# Mutating a minibinder against a LysR substrate binding domain

The target was a LysR substrate binding domain-containing protein from Parafannyhessea umbonata.

Target sequence: MLRRRVVELGVVRTPFAGEGLECRYADPEPMVAVIPRGMSCGERADVVGLEELSAAPLVIYRRFEKILERLFAQAGLPEFVACVNDDARTTCAWACKGLGVGLVPESFLELMSLEGATVKRVDEDSLVTRMAVVWPKGRDLSPLAERFVSMFEAAYAPEAAGDEAADDGTAGRAAES

Starting minibinder: MEERIVIRVNPNVSLILYYDAEKGRFIIAVSDEDDDEPSEAVIVAKSEEEALKAAIALSPLLL

The two are predicted to dock like this:
Amino acid sequence: MLRRRVVELGVVRTPFAGEGLECRYADPEPMVAVIPRGMSCGERADVVGLEELSAAPLVIYRRFEKILERLFAQAGLPEFVACVNDDARTTCAWACKGLGVGLVPESFLELMSLEGATVKRVDEDSLVTRMAVVWPKGRDLSPLAERFVSMFEAAYAPEAAGDEAADDGTAGRAAES
Amino acid sequence: MEERIVIRVNPNVSLILYYDAEKGRFIIAVSDEDDDEPSEAVIVAKSEEEALKAAIALSPLLL
């Protein structure tokens, strides 16, 4: 019987404390709006702005609460937050039930098939976050963990955009000797 | 053979990937940190690659 489980990897979302960690970052991703069926939010089919969101009850992710509050204030727009959640799944579920327009990171939707809602991109470049795979510096990863990291990068951080994966953690090649 | 990894996705939730040799397939369990509690969800995959893809795809759902 396993009483203790040794965590080998973490998956986190910015911001987080990276001290002592190897980090492999996903590309930055924007927020999207999950709009209940029967609720109108903007005239454009694919995009919604802060003005349209200002007119709707919002279901938001706690991590972005302060960022959103600042954005609406800077735009001189009111904000009505109907619900604050700790994860994207619950946020989306309440939006699909008609509680309000949900705001979630784009990567969340790649797995979901939404019934009861439509999706629009949010026209606000400053609403970004990054996932990351992390593990303690100096630890050798098991073969399975190494594959997870490699496949995570392939899925969320294609090498075509190599500038956000700047290799500042110049780990020496001869660390073992 | 009995490779397994534990991936923490938030303070209370981990993804546990392992090979079930008895049934010949990979398992992705979504579990609380407590050792003896049943997993909240179990995903079955036919290969290591499918298991890893599933675990990677679940990450944004749990963050």

All structures and binding changes described here were computational predictions, not laboratory measurements.

## Arg8 to Gln, Ile16 to Val and Leu58 to Val

These three binder mutations were predicted to be neutral, so the starting sequence remained the working design. On the binder's first strand, Gln8 kept arginine's backbone hydrogen bonds to target Leu9 and Val11. Val16 lost isoleucine's contact with target Arg5, and position 58 made no lasting contact with either side chain.

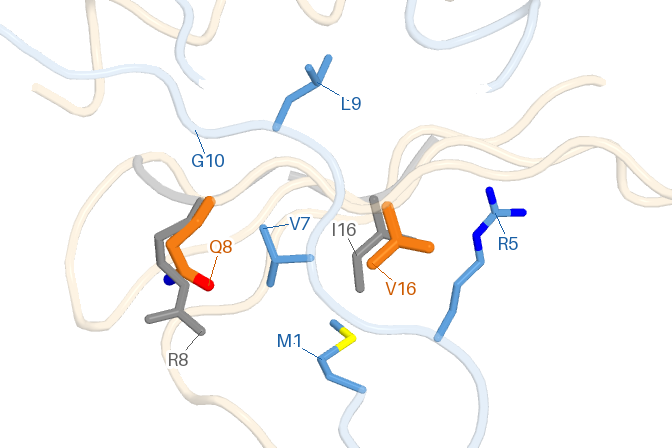
Arg8 to Gln and Ile16 to Val near target Arg5, Val7 and Leu9, with old side chains gray, new ones orange and target residues blue. In every panel, a dashed line is a polar contact in that particular model; the discussion ignores those that don't recur across predictions.

## Ile5 to Leu

The calculation favored this mutation, and it entered the working design. From the first strand, isoleucine had reached target Leu144 and Ala145. Leucine kept both and added target Glu8, Leu9 and Phe148. Moving the branch one carbon outward probably suited the largely hydrophobic space between the target's strand and helix.

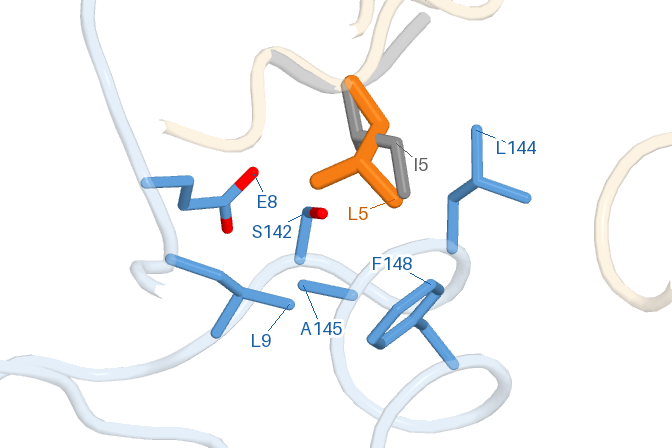
Ile5 to Leu among target Leu9, Leu144, Ala145 and Phe148.

## Asp35 to Trp, Glu37 to Gln, Ile56 to Leu and Leu63 to Phe

This combination was expected to hurt and was dropped. At the binder's C-terminus, Phe63 kept leucine's contacts with target Val11, Val12 and Arg13 but lost Met131. Leu56 in the helix retained isoleucine's partners, while the new loop residues at 35 and 37 held no persistent contacts. No single mutation could be blamed.

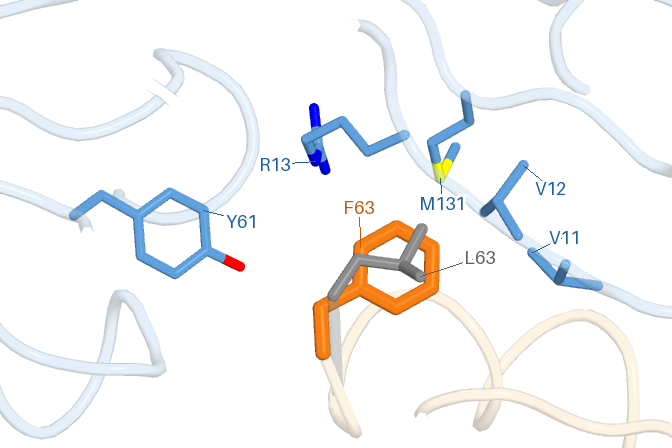
Leu63 to Phe beside target Val11, Val12, Arg13 and Met131.

## Leu5 to Val, Arg8 to Met, Glu48 to Arg and Ile56 to Asn

The predicted effect was negative, and none was kept. Val5 reached only target Leu144 and Ala145, while Met8 preserved the strand pairing. Arg48 forfeited the salt bridge to target Arg147, although binder Glu49 formed one instead. Asn56 hydrogen-bonded to the backbone of target Phe148 and Phe152 but stopped packing against Tyr156. Reduced hydrophobic packing was a plausible cost.

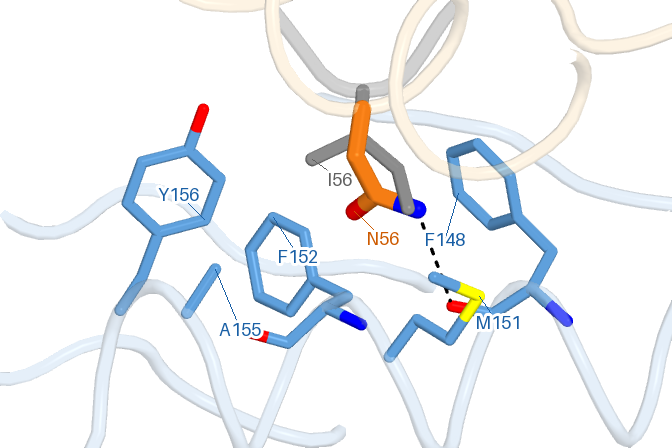
Ile56 to Asn near target Phe148, Met151, Phe152 and Tyr156.

## Leu63 to Asn

This mutation was predicted to be neutral, so leucine stayed. Asparagine gave up target Met131 but added hydrogen bonds to target Arg13 and the Val11 backbone. The polar gains may have offset the lost packing.

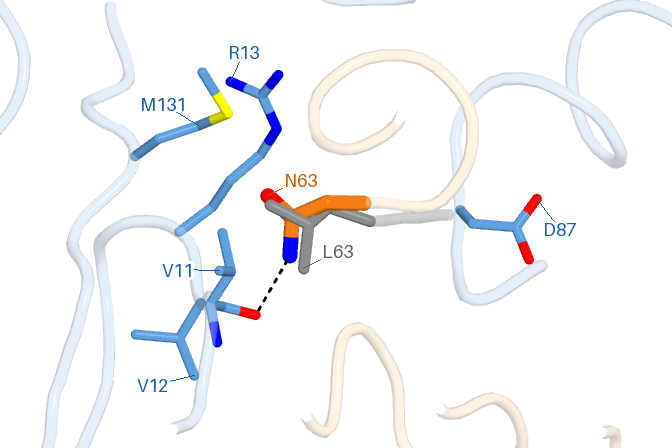
Leu63 to Asn beside target Val11, Arg13 and Met131.

## Arg4 to Gln and Leu63 to Thr

The pair was expected to help and was carried forward. Thr63 gave up target Val12 and Met131 but hydrogen-bonded to target Arg13 and, backbone to backbone, to Ala88. Loop residue Arg4 had only grazed target Leu144, and Gln4 made no lasting contact. The contacts pointed toward threonine, but it was not tested alone.

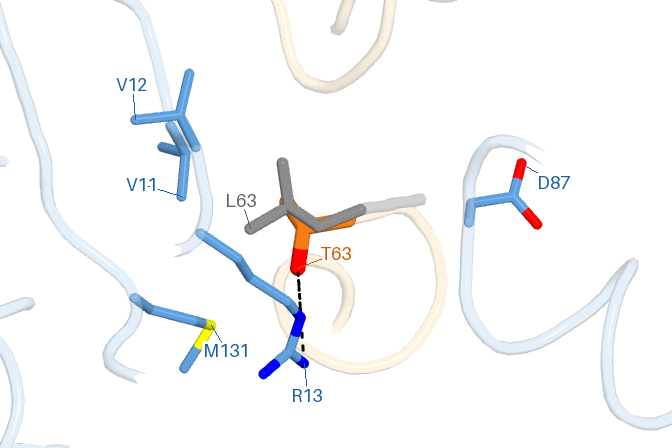
Leu63 to Thr near target Val11, Val12, Arg13 and Met131.

## Ala57 to Asp and Leu62 to Asn

The calculation showed no real preference, and the working design stood. At the helix end, Leu62 had rested against target Arg89, whereas Asn62 lay against target Val11, Val12 and Met131 and hydrogen-bonded to Arg13. Position 57 stayed at the fringe of the interface.

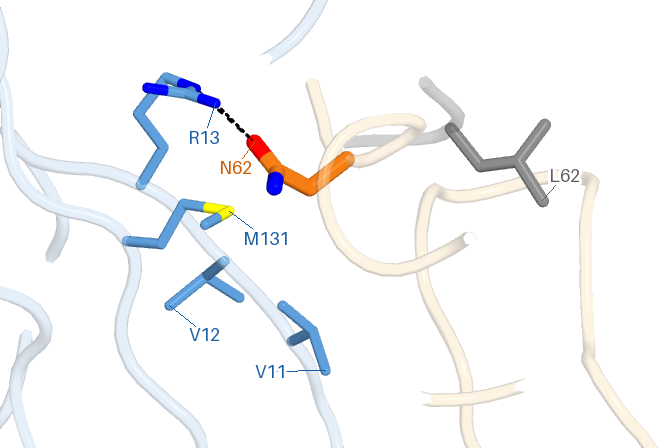
Leu62 to Asn near target Val11, Val12, Arg13 and Met131, with the old binder superposed on the new pose.

## Pro60 to Val

Valine was predicted to be beneficial and was retained. Like proline, it packed against target Ser107, Leu111, Met131 and Tyr156, so its own contacts did not explain the gain. Restoring a backbone NH may have helped the helix settle; elsewhere, binder Ser59 now touched target Val11.

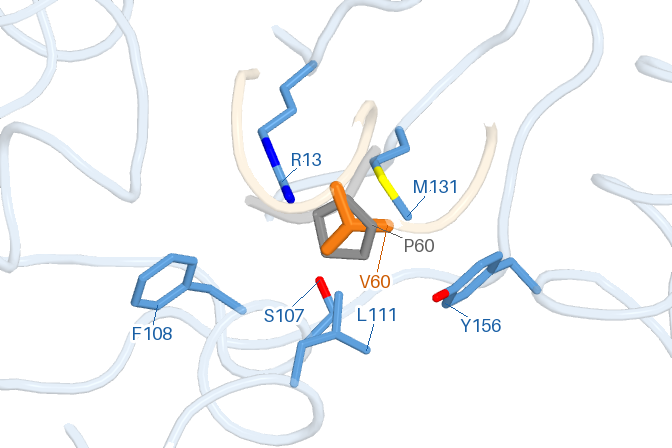
Pro60 to Val among target Ser107, Leu111, Met131 and Tyr156.

## Leu5 to Phe, Val6 to Ile, Ile7 to Leu and Leu52 to Asp

This design was expected to be a much weaker binder and was discarded. It could not be placed reliably on the target, so there were no new contacts to interpret. The mutations altered three residues of the pairing strand and put a charge on the helix where Leu52 had met target Leu144, Arg147, Phe148 and Met151. Either could have been disruptive.

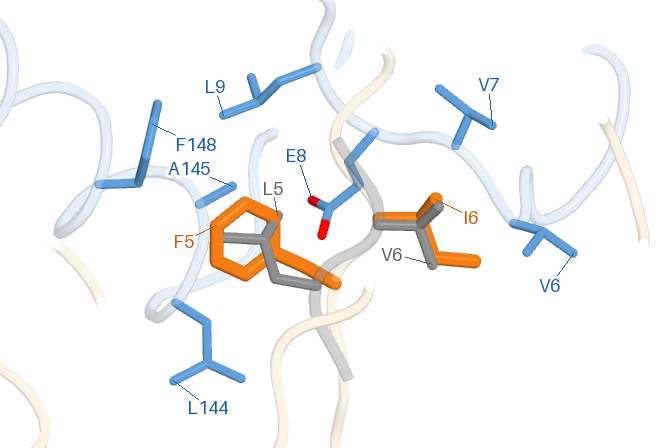
Leu5 to Phe and Val6 to Ile near target Val7, Leu9, Leu144 and Phe148.

## Phe26 to Trp, Leu52 to Tyr, Ser59 to Ala and Leu62 to Asn

The predicted effect was positive, and all four joined the working design. Trp26, on the third strand, reached target Leu144, which phenylalanine had not held. Tyr52 kept leucine's partners and added a hydrogen bond to the backbone of that same target residue. Ala59 stayed against target Val11, while Asn62 only brushed target Arg89. The larger aromatics may have helped, though neither was isolated.

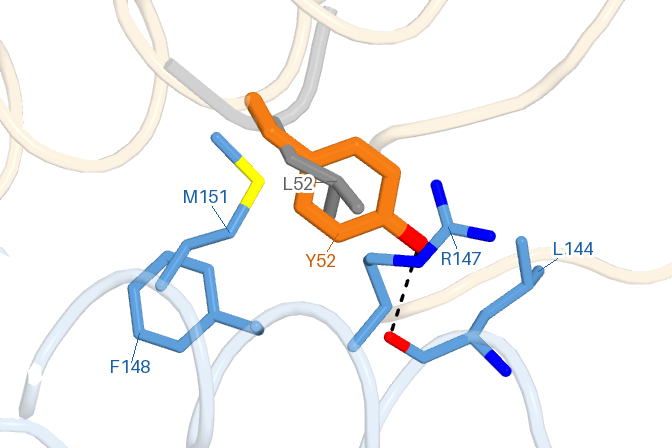
Leu52 to Tyr against target Leu144, Arg147, Phe148 and Met151.

## Arg8 to Gln

On its own, this mutation was predicted to be neutral and was not adopted. Contact with target Val7 and the backbone bonds to Leu9 and Val11 persisted, suggesting that the position contributed mainly through its main chain.

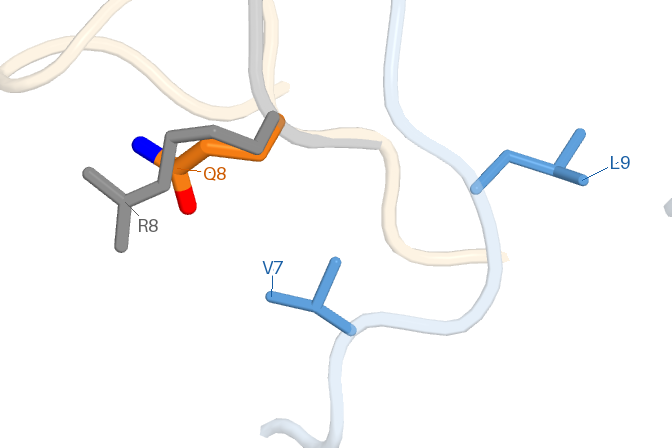
Arg8 to Gln beside target Val7 and Leu9.

## Leu5 to Phe

The calculation strongly disfavored phenylalanine, so leucine stayed. The ring touched the same target residues as leucine, but binder Trp26 lost target Leu144. The contacts alone hardly explained so large a penalty; the ring was perhaps too bulky for this space.

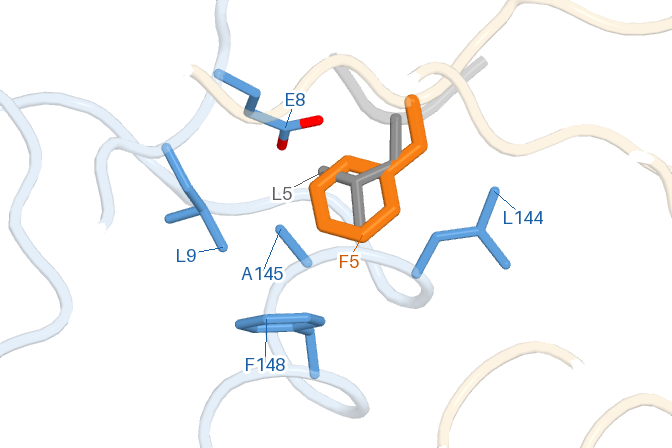
Leu5 to Phe among target Leu9, Leu144, Ala145 and Phe148.

## Thr63 to Glu

Glutamate was predicted to be deleterious and was rejected. It replaced threonine's hydrogen bond to target Arg13 with a salt bridge but lost target Val11, and binder Ile56 lost target Met151. The charge pair apparently did not make up for the lost packing.

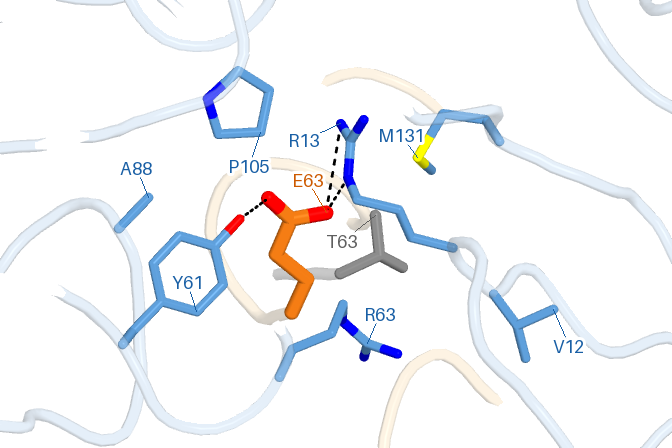
Thr63 to Glu near target Val12, Arg13 and Tyr61.

## Arg8 to Gln and Ile56 to Ala

These mutations were expected to hurt and were left behind. Gln8 again preserved the strand pairing. Ala56 kept only target Tyr156, losing Phe148, Met151 and Phe152. Because Gln8 alone had been neutral in this background, the likely cause was the shortened side chain at 56, which left a hydrophobic patch uncovered.

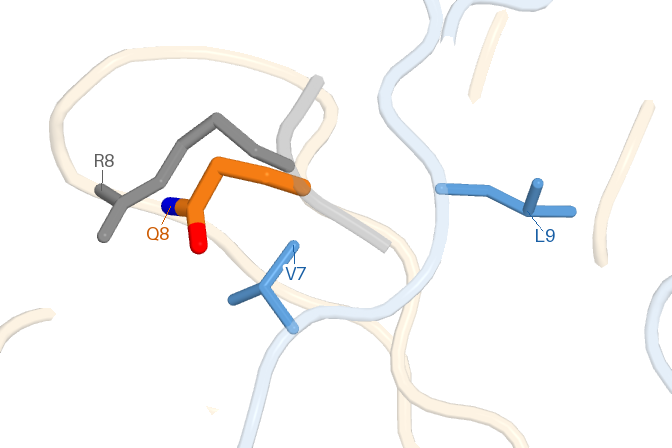
Arg8 to Gln next to target Val7 and Leu9.

## Gln4 to Trp, Glu49 to Ile and Ala59 to Glu

The predicted effect was strongly negative, and the working design was unchanged. Trp4 and Ile49 firmed up marginal contacts with target Arg5 and Met151, respectively, and Glu59 added a salt bridge to target Arg13. Binder Ile56, however, lost target Met151 and gained Val11 and Met131. A long, charged residue against target Val11 may have displaced the helix, though the three effects could not be separated.

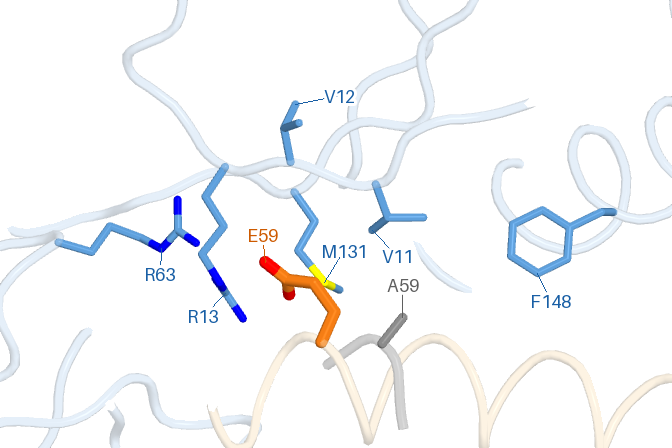
Ala59 to Glu near target Val11, Val12 and Arg13.

## Ser14 to Val, Tyr52 to Ile and Ile56 to Phe

This design was expected to be a stronger binder, and its mutations were kept. Phe56 held target Phe148, Met151, Phe152 and Tyr156 and added Ala155. Ile52 retained target Phe148 and Met151 but relinquished Leu144 and Arg147. Val14, on the second strand, only grazed target Val7. A ring at 56 plausibly suited the aromatic patch, with the smaller residue one turn away making room, but neither was tested separately.

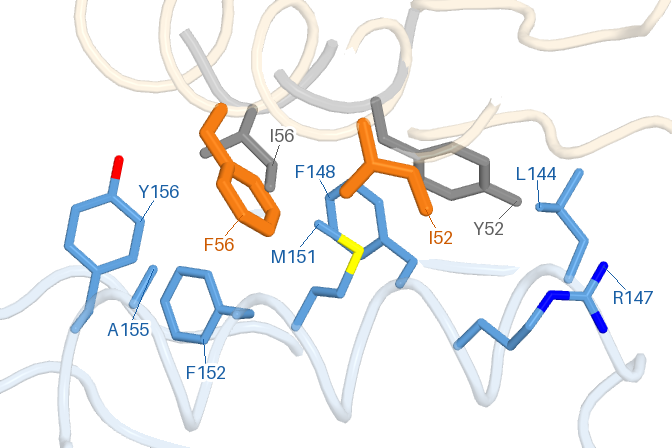
Ile56 to Phe and Tyr52 to Ile against target Phe148, Met151, Phe152, Ala155 and Tyr156.

## What the predictions favored

That last design was the best overall, with a confidently modelled interface, and was expected to be a much stronger binder than the starting sequence.

Final minibinder: MEEQLVIRVNPNVVLILYYDAEKGRWIIAVSDEDDDEPSEAVIVAKSEEEAIKAAFALAVLNT

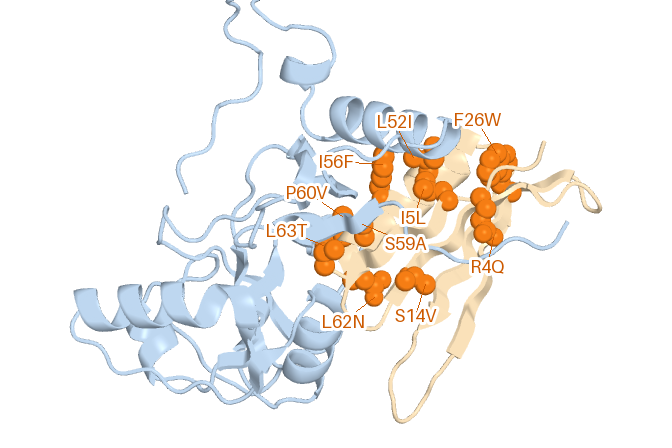
The final complex, with the target pale blue, the binder pale orange and side chains that differ from the start as orange spheres.

The predictions favored a binder that paired with the target's strand, from Glu8 to Val11, through the backbones of binder residues 6 and 8, with some freedom in the side chain at 8. Binder position 5 did best with leucine, alongside Ile7 against target Leu9 and Phe148.

On the binder's helix, the favored designs covered the target surface from Phe148 to Tyr156 with a hydrophobic or aromatic residue at 52 and a large hydrophobic one at 56. They kept 59 small and set Val60 and Leu61 against target Phe108 and Leu111. At the edges, binder Glu48 paired with target Arg147, and a compact, uncharged Thr63 met target Val11 and Arg13.

The calculation argued against phenylalanine at binder position 5, alanine at 56 and glutamate at 63. Aspartate at 52, asparagine at 56 and glutamate at 59 were also suspect, though seen only in combinations. Neither added salt bridge to target Arg13 came with a predicted gain.